# Designing a nanobody against a Flavobacteriales RNA-binding protein

The target is an RNA-binding protein from Flavobacteriales, possibly a single domain of it: MKKFRFKESHSVRSIIQKISHNKLLSPGLRKVFLNKVWSNVIGKNVSQYTEYIYIKDNTLFLKINSSVLKQELSYGKDKIIENFNKEVGSNEIKKIIFI

The starting nanobody, numbered sequentially rather than by an antibody scheme: EVQLQASGGGFVQPGGSLRLSCAASGATGLVYYMGWFRQAPGKEREFVSAIRILVIETHYYADSVKGRFTISRDNSKNTVYLQMNSLRAEDTATYYCAWRVIDRSGSALTYWGQGTQVTVSS

Predicted structure:
Amino acid sequence: MKKFRFKESHSVRSIIQKISHNKLLSPGLRKVFLNKVWSNVIGKNVSQYTEYIYIKDNTLFLKINSSVLKQELSYGKDKIIENFNKEVGSNEIKKIIFI
Amino acid sequence: EVQLQASGGGFVQPGGSLRLSCAASGATGLVYYMGWFRQAPGKEREFVSAIRILVIETHYYADSVKGRFTISRDNSKNTVYLQMNSLRAEDTATYYCAWRVIDRSGSALTYWGQGTQVTVSS
Repeated sequence: MKKFRFKESHSVRSIIQKISHNKLLSPGLRKVFLNKVWSNVIGKNVSQYTEYIYIKDNTLFLKINSSVLKQELSYGKDKIIENFNKEVGSNEIKKIIFI
Repeated sequence: EVQLQASGGGFVQPGGSLRLSCAASGATGLVYYMGWFRQAPGKEREFVSAIRILVIETHYYADSVKGRFTISRDNSKNTVYLQMNSLRAEDTATYYCAWRVIDRSGSALTYWGQGTQVTVSS
């Protein structure tokens, strides 16, 4: 099976590393970068249903505006965590919670 | 609105092979499930095979067809296939494809094709 990464993942990873180094970035800018990482991991067709996304305490919180999609994504939580951490280049999340 | 066209059925002797196709047209939304079901006369419609594609593309088969049937897809043609090998009389049925789609509102919709007849007879 092909990797979930997109050809553009290198530039997104670079941006995430810069955010980690720059403590002055606003919470809004972090959400934009998280949305980009999410879109790269799961694809634009799926990520369009994400209302908002944030990380707290190594947990990725996702508000998905489709209960059916939320359930389908739940079956693949472990793979999503693996691909997300691979995309950002570090073990940023250990858990996913759908709100 | 998705329209599904199932084709490829026919008459075949036991041990023979057929390849079914299910082509989709129209606005598709977010497709997350493409499957094949079958219904023999006097019986309930039963699951045959499916692909789930949101996180990991995963292929599923009913126990009765494992090792004989192979599901696949071609995204460039919006088409799902069912390769049926080593066919048996009990595989005789009308075969229906079904796609499950999430629309813009986030609701799930199921679309069905009209079916294609498979008859396995000596």

Every structure and every effect on binding described here comes from computation, not from experiment.

1. What does Ile56→Leu/Glu57→Lys/Asp103→Glu/Ser105→Lys do to the nanobody? Computed binding is essentially unchanged, so the starting sequence remains the working design. Residue 56 shifts its packing from the target's Lys79 to Gly76. Glu103 keeps the backbone hydrogen bond to the target's Tyr49, and both new lysines stay largely clear of the interface, which may explain why their charge makes little difference.

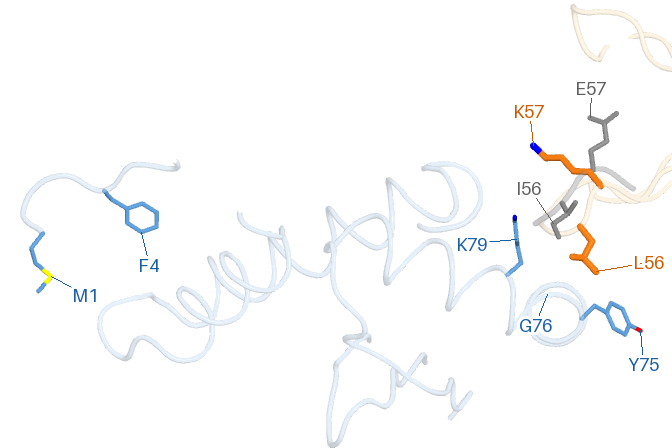
Ile56→Leu and Glu57→Lys with the target's Tyr75, Gly76 and Lys79; in close-ups, old side chains are gray, new ones orange and target residues blue. These views use one predicted model apiece and draw its polar contacts as dashes; some don't hold up in repeat predictions, and the text doesn't count them.

2. How does Leu30→Met/Tyr32→Ile/Ile56→Val/Ala108→Leu fare? It is computed to be strongly unfavorable, with no reliable placement on the target. In the working design, Leu30 rests against the target's Asn45, Val46 and Tyr49, Tyr32 against Val68 and Glu72, and Ala108 against Val68. Reshaping so much packing at once may spoil the fit.

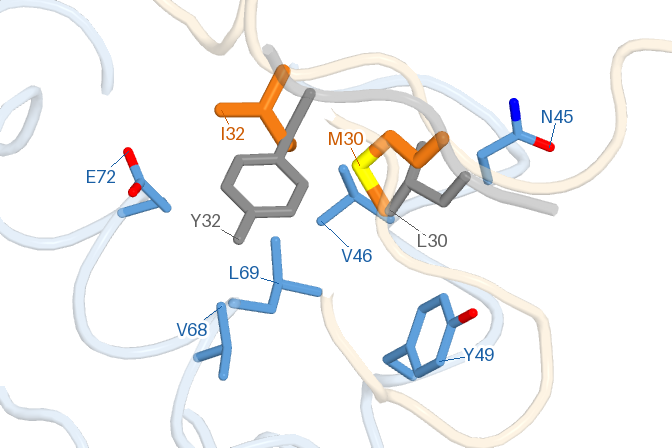
Leu30→Met and Tyr32→Ile with the target's Asn45, Val46, Tyr49, Val68 and Glu72.

3. What about Tyr33→Arg/Glu57→Tyr? Computed binding goes up, and this mutant becomes the working design. Tyr33 had no steady contact, but Arg33 pairs its positive charge with the target's Glu72. It takes over that salt bridge from the nanobody's Arg52, which now lies against the target's Tyr75. The nanobody's Leu54 loosens from Glu72, and its Val55 from Leu73. Residue 57 stays off the target, so Arg33 is the likelier cause, though it is not tested alone.

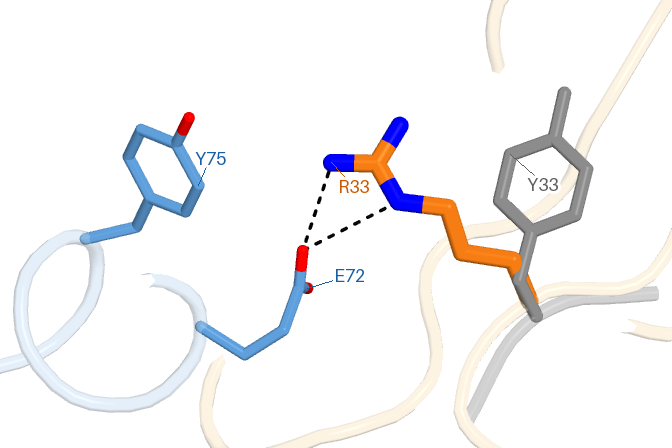
Tyr33→Arg with the target's Glu72 and Tyr75.

4. What happens with Tyr32→Val/Arg52→Ser/Ile56→Pro/Arg104→Glu? Computed binding falls sharply, and the pose is uncertain. Valine and serine may be too short to replace Tyr32 on the target's Val68 and Glu72, or Arg52 on its Tyr75. Proline also constrains the CDR2 loop where Ile56 touched the target's Gly76 and Lys79.

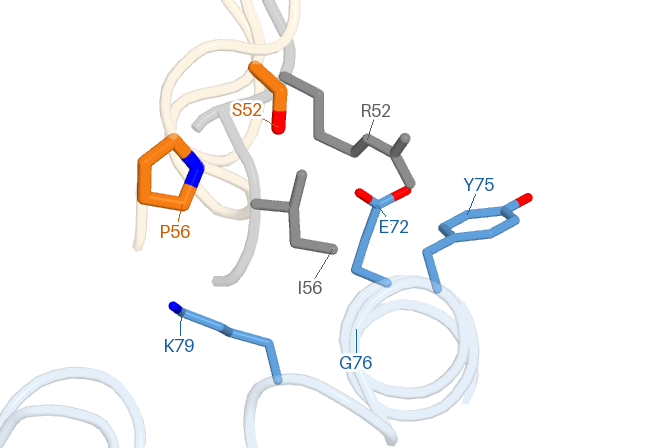
Ile56→Pro and Arg52→Ser, laid onto the earlier design's pose, with the target's Glu72, Tyr75, Gly76 and Lys79.

5. Where does Tyr32→Ala/Arg33→Leu lead? Computed binding goes down. Ala32 still touches the target's Glu72 but no longer reaches Val68, and uncharged Leu33 makes no steady contact. The nanobody's Arg52 resumes the salt bridge to Glu72, while its Ile102 loses both packing and a backbone hydrogen bond to the target's Tyr49. The disturbance thus seems to spread from CDR1 to CDR3.

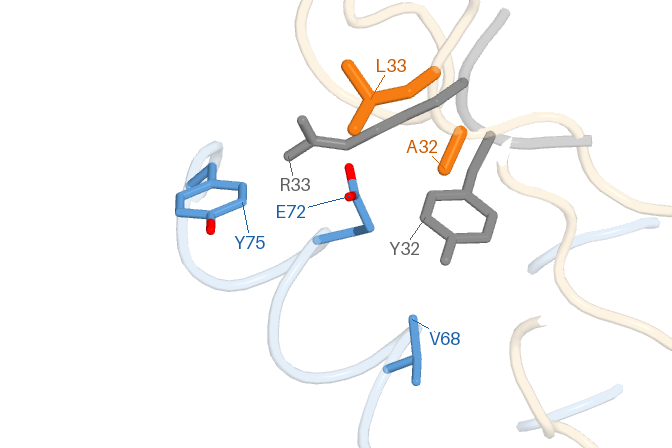
Tyr32→Ala and Arg33→Leu with the target's Val68, Glu72 and Tyr75.

6. And Leu30→Ile/Arg33→Gly/Val55→Leu/Asp103→Ala? This mutant is computed to be unfavorable. Ile30 and Ala103 preserve their predecessors' contacts, and the longer Leu55 reaches the target's hydrophobic Ile42 and Leu73 while leaving Lys79. Gly33, however, cannot form a salt bridge. Again the nanobody's Arg52 turns to the target's Glu72 and its Ile102 loses the hydrogen bond to Tyr49, making the missing Arg33 a plausible common cause.

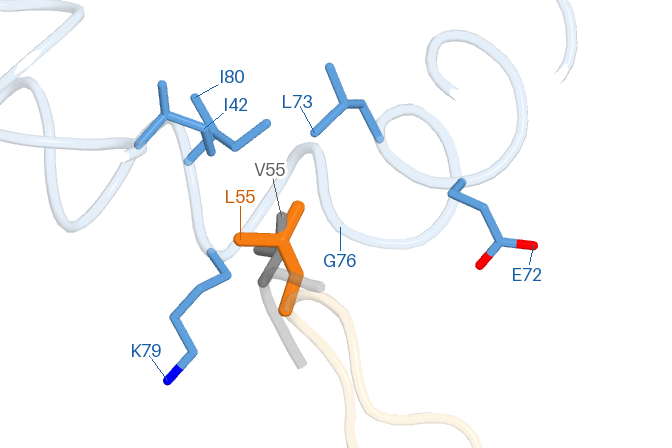
Val55→Leu with the target's Ile42, Leu73, Gly76, Lys79 and Ile80.

7. What is the effect of Ser105→Asn/Ala108→Leu? Computed binding drops steeply. Residue 105 still only grazes the target's Asn65, residue 108 still sits on Val68, and the nanobody's Arg52 gains a salt bridge to Glu72. These contacts do not explain the loss. One possibility is that leucine is too bulky for a space that suits alanine's methyl group.

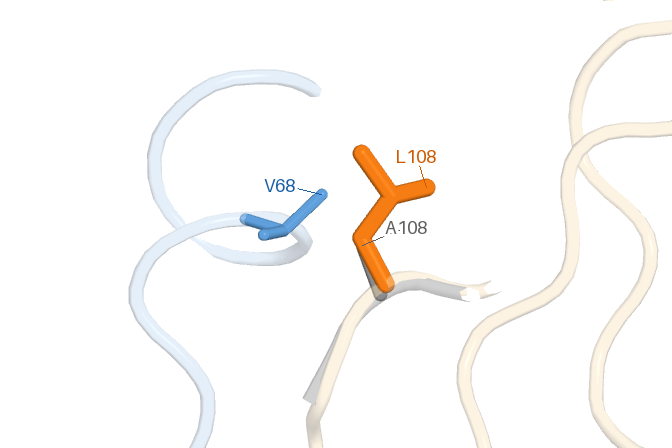
Ala108→Leu with the target's Val68.

8. How does Arg52→His/Ala108→Leu compare? It is computed to be very unfavorable, and no dependable pose emerges. Histidine is shorter than arginine and mostly uncharged, so it may be a poor partner for the target's Tyr75. But Leu108 also appears in the previous mutant, and the damage cannot be pinned on His52.

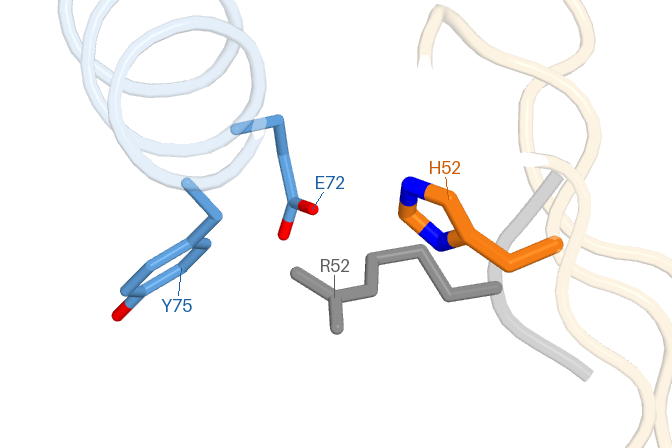
Arg52→His with the target's Glu72 and Tyr75.

9. What do the aromatic swaps Arg52→Tyr/Ala108→Trp bring? Computed binding goes far down, with the docking left in doubt. A tyrosine could in principle stack on the target's Tyr75, but it gives up arginine's charge and flexibility. Tryptophan asks for much more room beside the target's Val68 than alanine does.

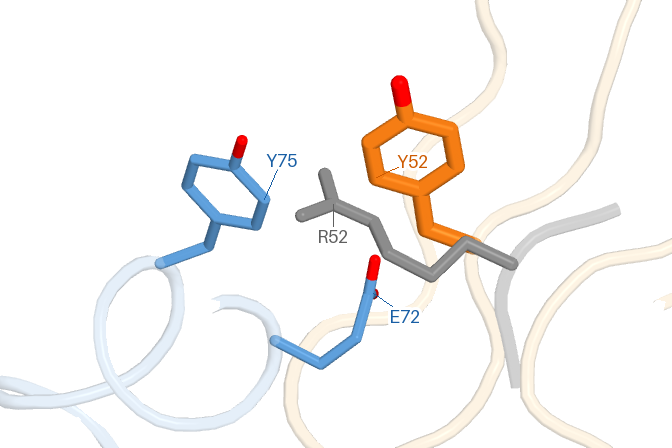
Arg52→Tyr with the target's Glu72 and Tyr75.

10. What comes of Asp103→Tyr/Gly106→Lys in CDR3? The pair is computed to be unfavorable. The backbone hydrogen bonds from residue 103 to the target's Tyr49 and from residue 106 to its Ser66 both fade to glancing contact, though the nanobody's Arg52 gains a bridge to Glu72. Because the lost bonds use the main chain, the larger side chains probably act by shifting the loop.

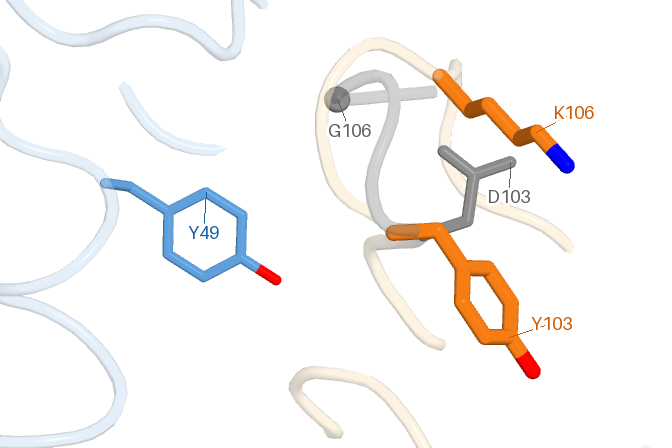
Gly106→Lys and Asp103→Tyr with the target's Tyr49, the old binder laid onto the new pose.

11. How does Tyr32→His/Arg33→Ile/Leu54→Val/Arg104→Lys turn out? Computed binding declines heavily, and the complex cannot be modelled with confidence. Leu54 and Arg104 had only skimmed the target, so suspicion falls on CDR1. There, isoleucine cannot pair with the target's Glu72, and histidine offers Val68 a smaller, more polar ring.

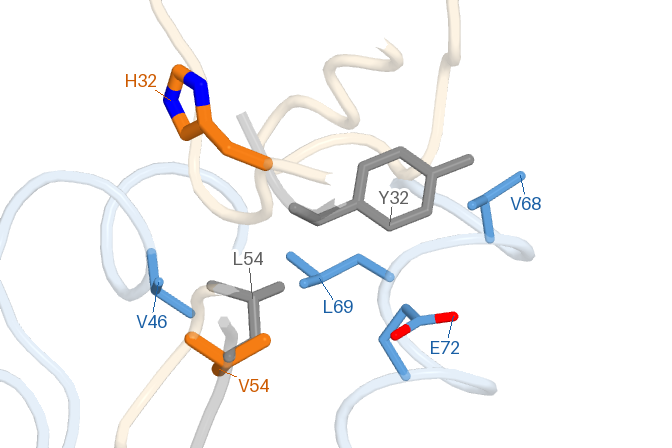
Leu54→Val and Tyr32→His, laid onto the earlier design's pose, with the target's Val46, Val68, Leu69 and Glu72.

12. What about Ile53→Leu/Ile56→Val/Tyr57→Glu/Arg104→Pro? The mutant is computed to be favorable and becomes the working design, with residue 57 back to its original glutamate. Val56 keeps the contact with the target's Lys79 but leaves Gly76. Residues 53 and 57 remain off the target, and Pro104 only brushes its Tyr49. No new contact accounts for the gain. Proline might stiffen CDR3 in a useful shape, but no swap can be credited individually.

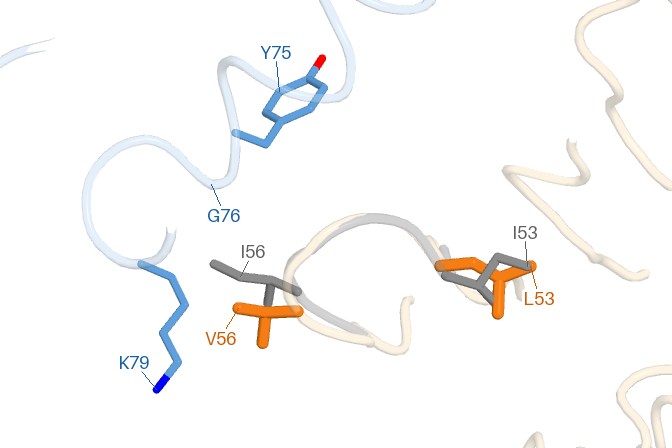
Ile56→Val and Ile53→Leu with the target's Tyr75, Gly76 and Lys79.

13. What follows from Arg52→Asp/Asp103→Met? A large fall in computed binding. Met103 retains the backbone hydrogen bond to the target's Tyr49, but Asp52 loses hold of Tyr75 and brings a negative charge toward the acidic Glu72, a likely mismatch. The nanobody's Leu54 settles onto the target's Leu69, Glu72 and Leu73, while its Tyr32 slips off Val68.

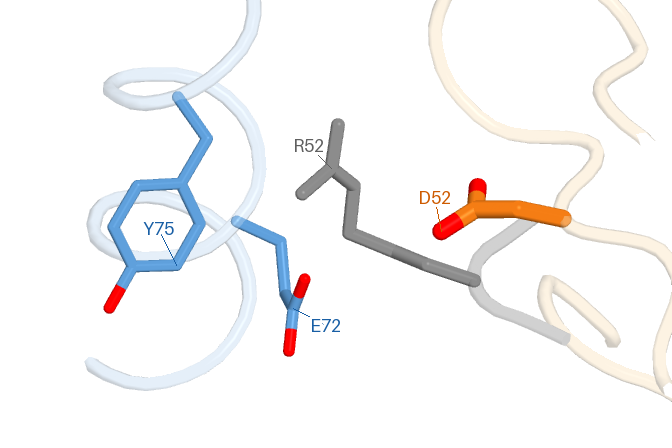
Arg52→Asp with the target's Glu72 and Tyr75.

14. How is Arg52→Leu/Val55→Arg/Val56→Tyr/Ile102→Val received? It is computed to be highly unfavorable, and its position on the target is unresolved. Val55 had nestled against the target's Gly76, Lys79 and Ile80, where a long, positive arginine seems ill suited. The mutant also replaces Arg52 and trims Ile102, which covered the target's Tyr49, Val68 and Leu69, so several causes are possible.

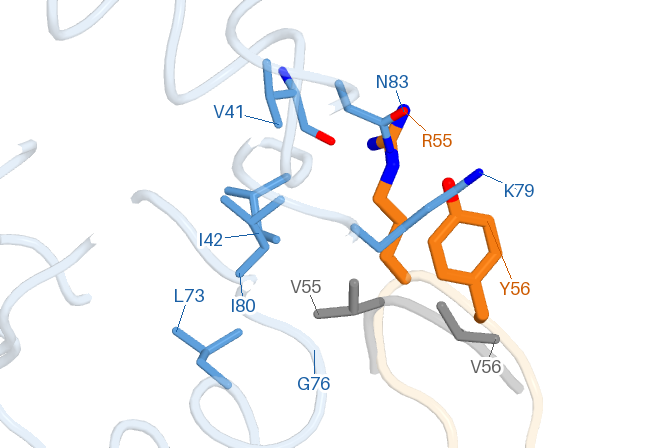
Val55→Arg and Val56→Tyr, laid onto the earlier design's pose, with the target's Leu73, Gly76, Lys79 and Ile80.

15. What does Leu30→Val/Asp103→Glu/Gly106→Asp/Ala108→Val do? Computed binding goes down a long way. Asp106 hydrogen-bonds to and packs against the target's Ser66, but the shorter Val30 no longer reaches Leu69, and Glu103 loses the backbone bond to Tyr49. Glu103 kept that bond in the first mutant, so the accompanying swaps may be displacing the loop. They include another enlargement of residue 108 against the target's Val68.

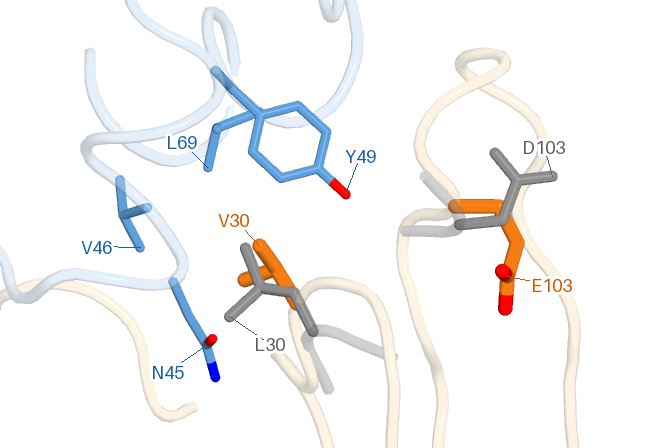
Leu30→Val and Asp103→Glu with the target's Asn45, Val46, Tyr49 and Leu69.

16. And the combination Arg52→Tyr/Val56→Leu/Asp103→Ile/Ala108→Leu? It is computed to be markedly unfavorable, without a trustworthy pose. Leu56 was tolerated in the first mutant. Tyr52 and Leu108 have each appeared only alongside large losses, which points more toward the fit at the target's Tyr75 and Val68.

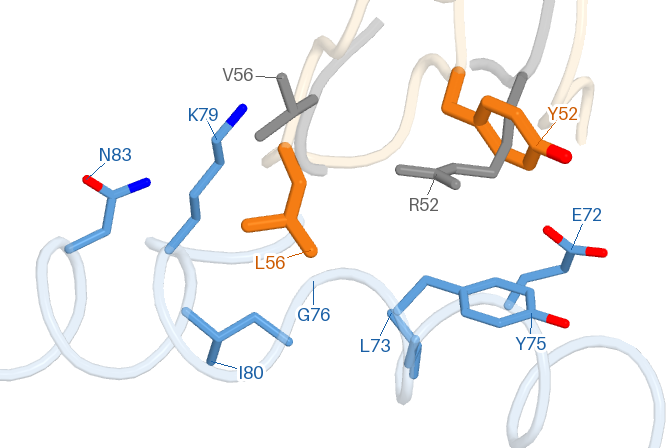
Val56→Leu and Arg52→Tyr with the target's Glu72, Tyr75, Gly76 and Lys79.

17. What changes with Tyr32→Met/Arg33→Gln/Asp103→Gly/Gly106→Arg? Computed binding goes down. Met32 preserves the packing on the target's Val68 and Glu72, and Arg106 keeps the backbone bond to Ser66 while spreading over Tyr49, Asn65 and Ser66. Yet Gln33 offers Glu72 only a neutral hydrogen bond, and the nanobody's Arg52 takes back the salt bridge. Its residues 102 and 103 both lose their backbone bonds to Tyr49, which may outweigh the added packing.

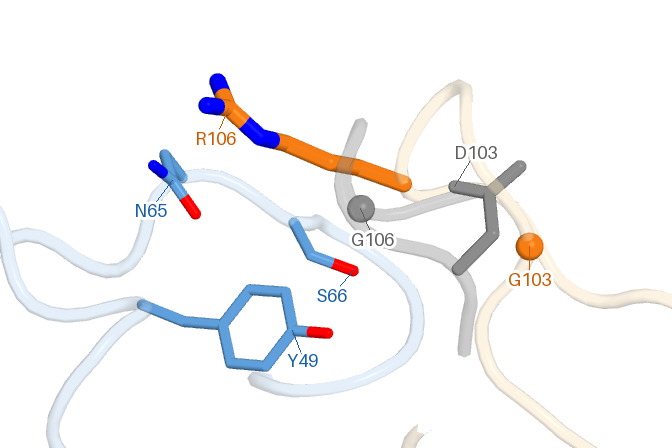
Gly106→Arg and Asp103→Gly with the target's Tyr49, Asn65 and Ser66.

18. How does Tyr32→Thr/Arg52→Phe/Asp103→Glu/Gly106→Lys fare? Computed binding plunges, and the binding geometry is uncertain. Threonine removes the ring that lay on the target's Val68 and Glu72, phenylalanine removes the positive charge beside Tyr75, and lysine adds bulk where glycine bonded to Ser66. Any of these could contribute.

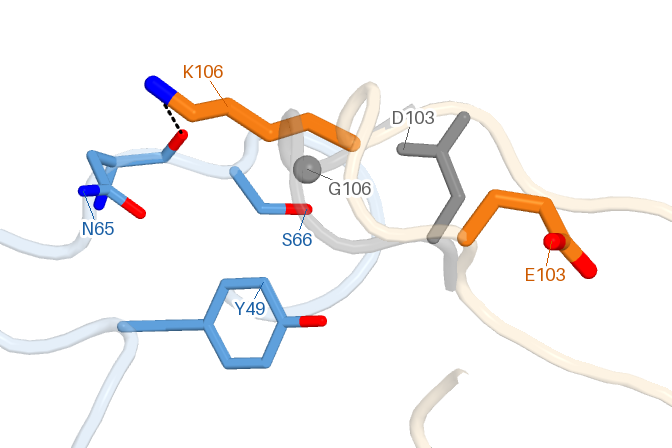
Gly106→Lys and Asp103→Glu with the target's Tyr49, Asn65 and Ser66.

The best design overall is mutant 12, which differs from the start by Tyr33→Arg/Ile53→Leu/Ile56→Val/Arg104→Pro. Its computed binding is far better than the starting nanobody's, and its interface is predicted with confidence.

Its sequence: EVQLQASGGGFVQPGGSLRLSCAASGATGLVYRMGWFRQAPGKEREFVSAIRLLVVETHYYADSVKGRFTISRDNSKNTVYLQMNSLRAEDTATYYCAWRVIDPSGSALTYWGQGTQVTVSS

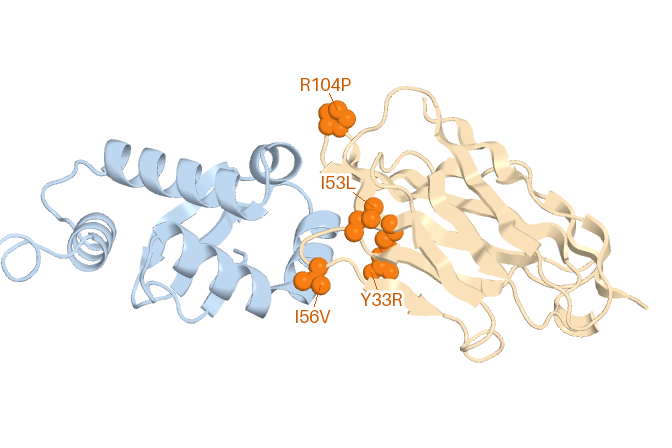
The final complex, with the target pale blue, the nanobody pale orange and side chains that differ from the start as orange spheres.

So what does this mostly helical site want from a binder? The predictions favor arginine at nanobody position 33, paired with the target's Glu72, together with Arg52 against the target's Tyr75. Every mutant replacing either arginine scores lower, although each also carries other swaps. A salt bridge from Arg52 does not appear to be an equal substitute for the one from Arg33.

Around that charge pair, the predictions favor closely fitted packing. The nanobody's Leu30 and Ile102 both cover the target's Tyr49 and Leu69, and its broad Tyr32 spans Val68 and Glu72. Its compact, hydrophobic Val55 meets the target's Gly76, Lys79 and Ile80, while position 56 accepts valine, isoleucine or leucine.

In CDR3, they favor a loop that keeps backbone hydrogen bonds from Ile102 and Asp103 to the target's Tyr49, and from Gly106 to its Ser66. Pro104 is compatible with that shape, and the side chain at 103 has some latitude. The changes to avoid, on this computed evidence, are shrinking Tyr32, replacing either arginine, giving Gly106 a charged side chain, and enlarging Ala108 against the target's Val68.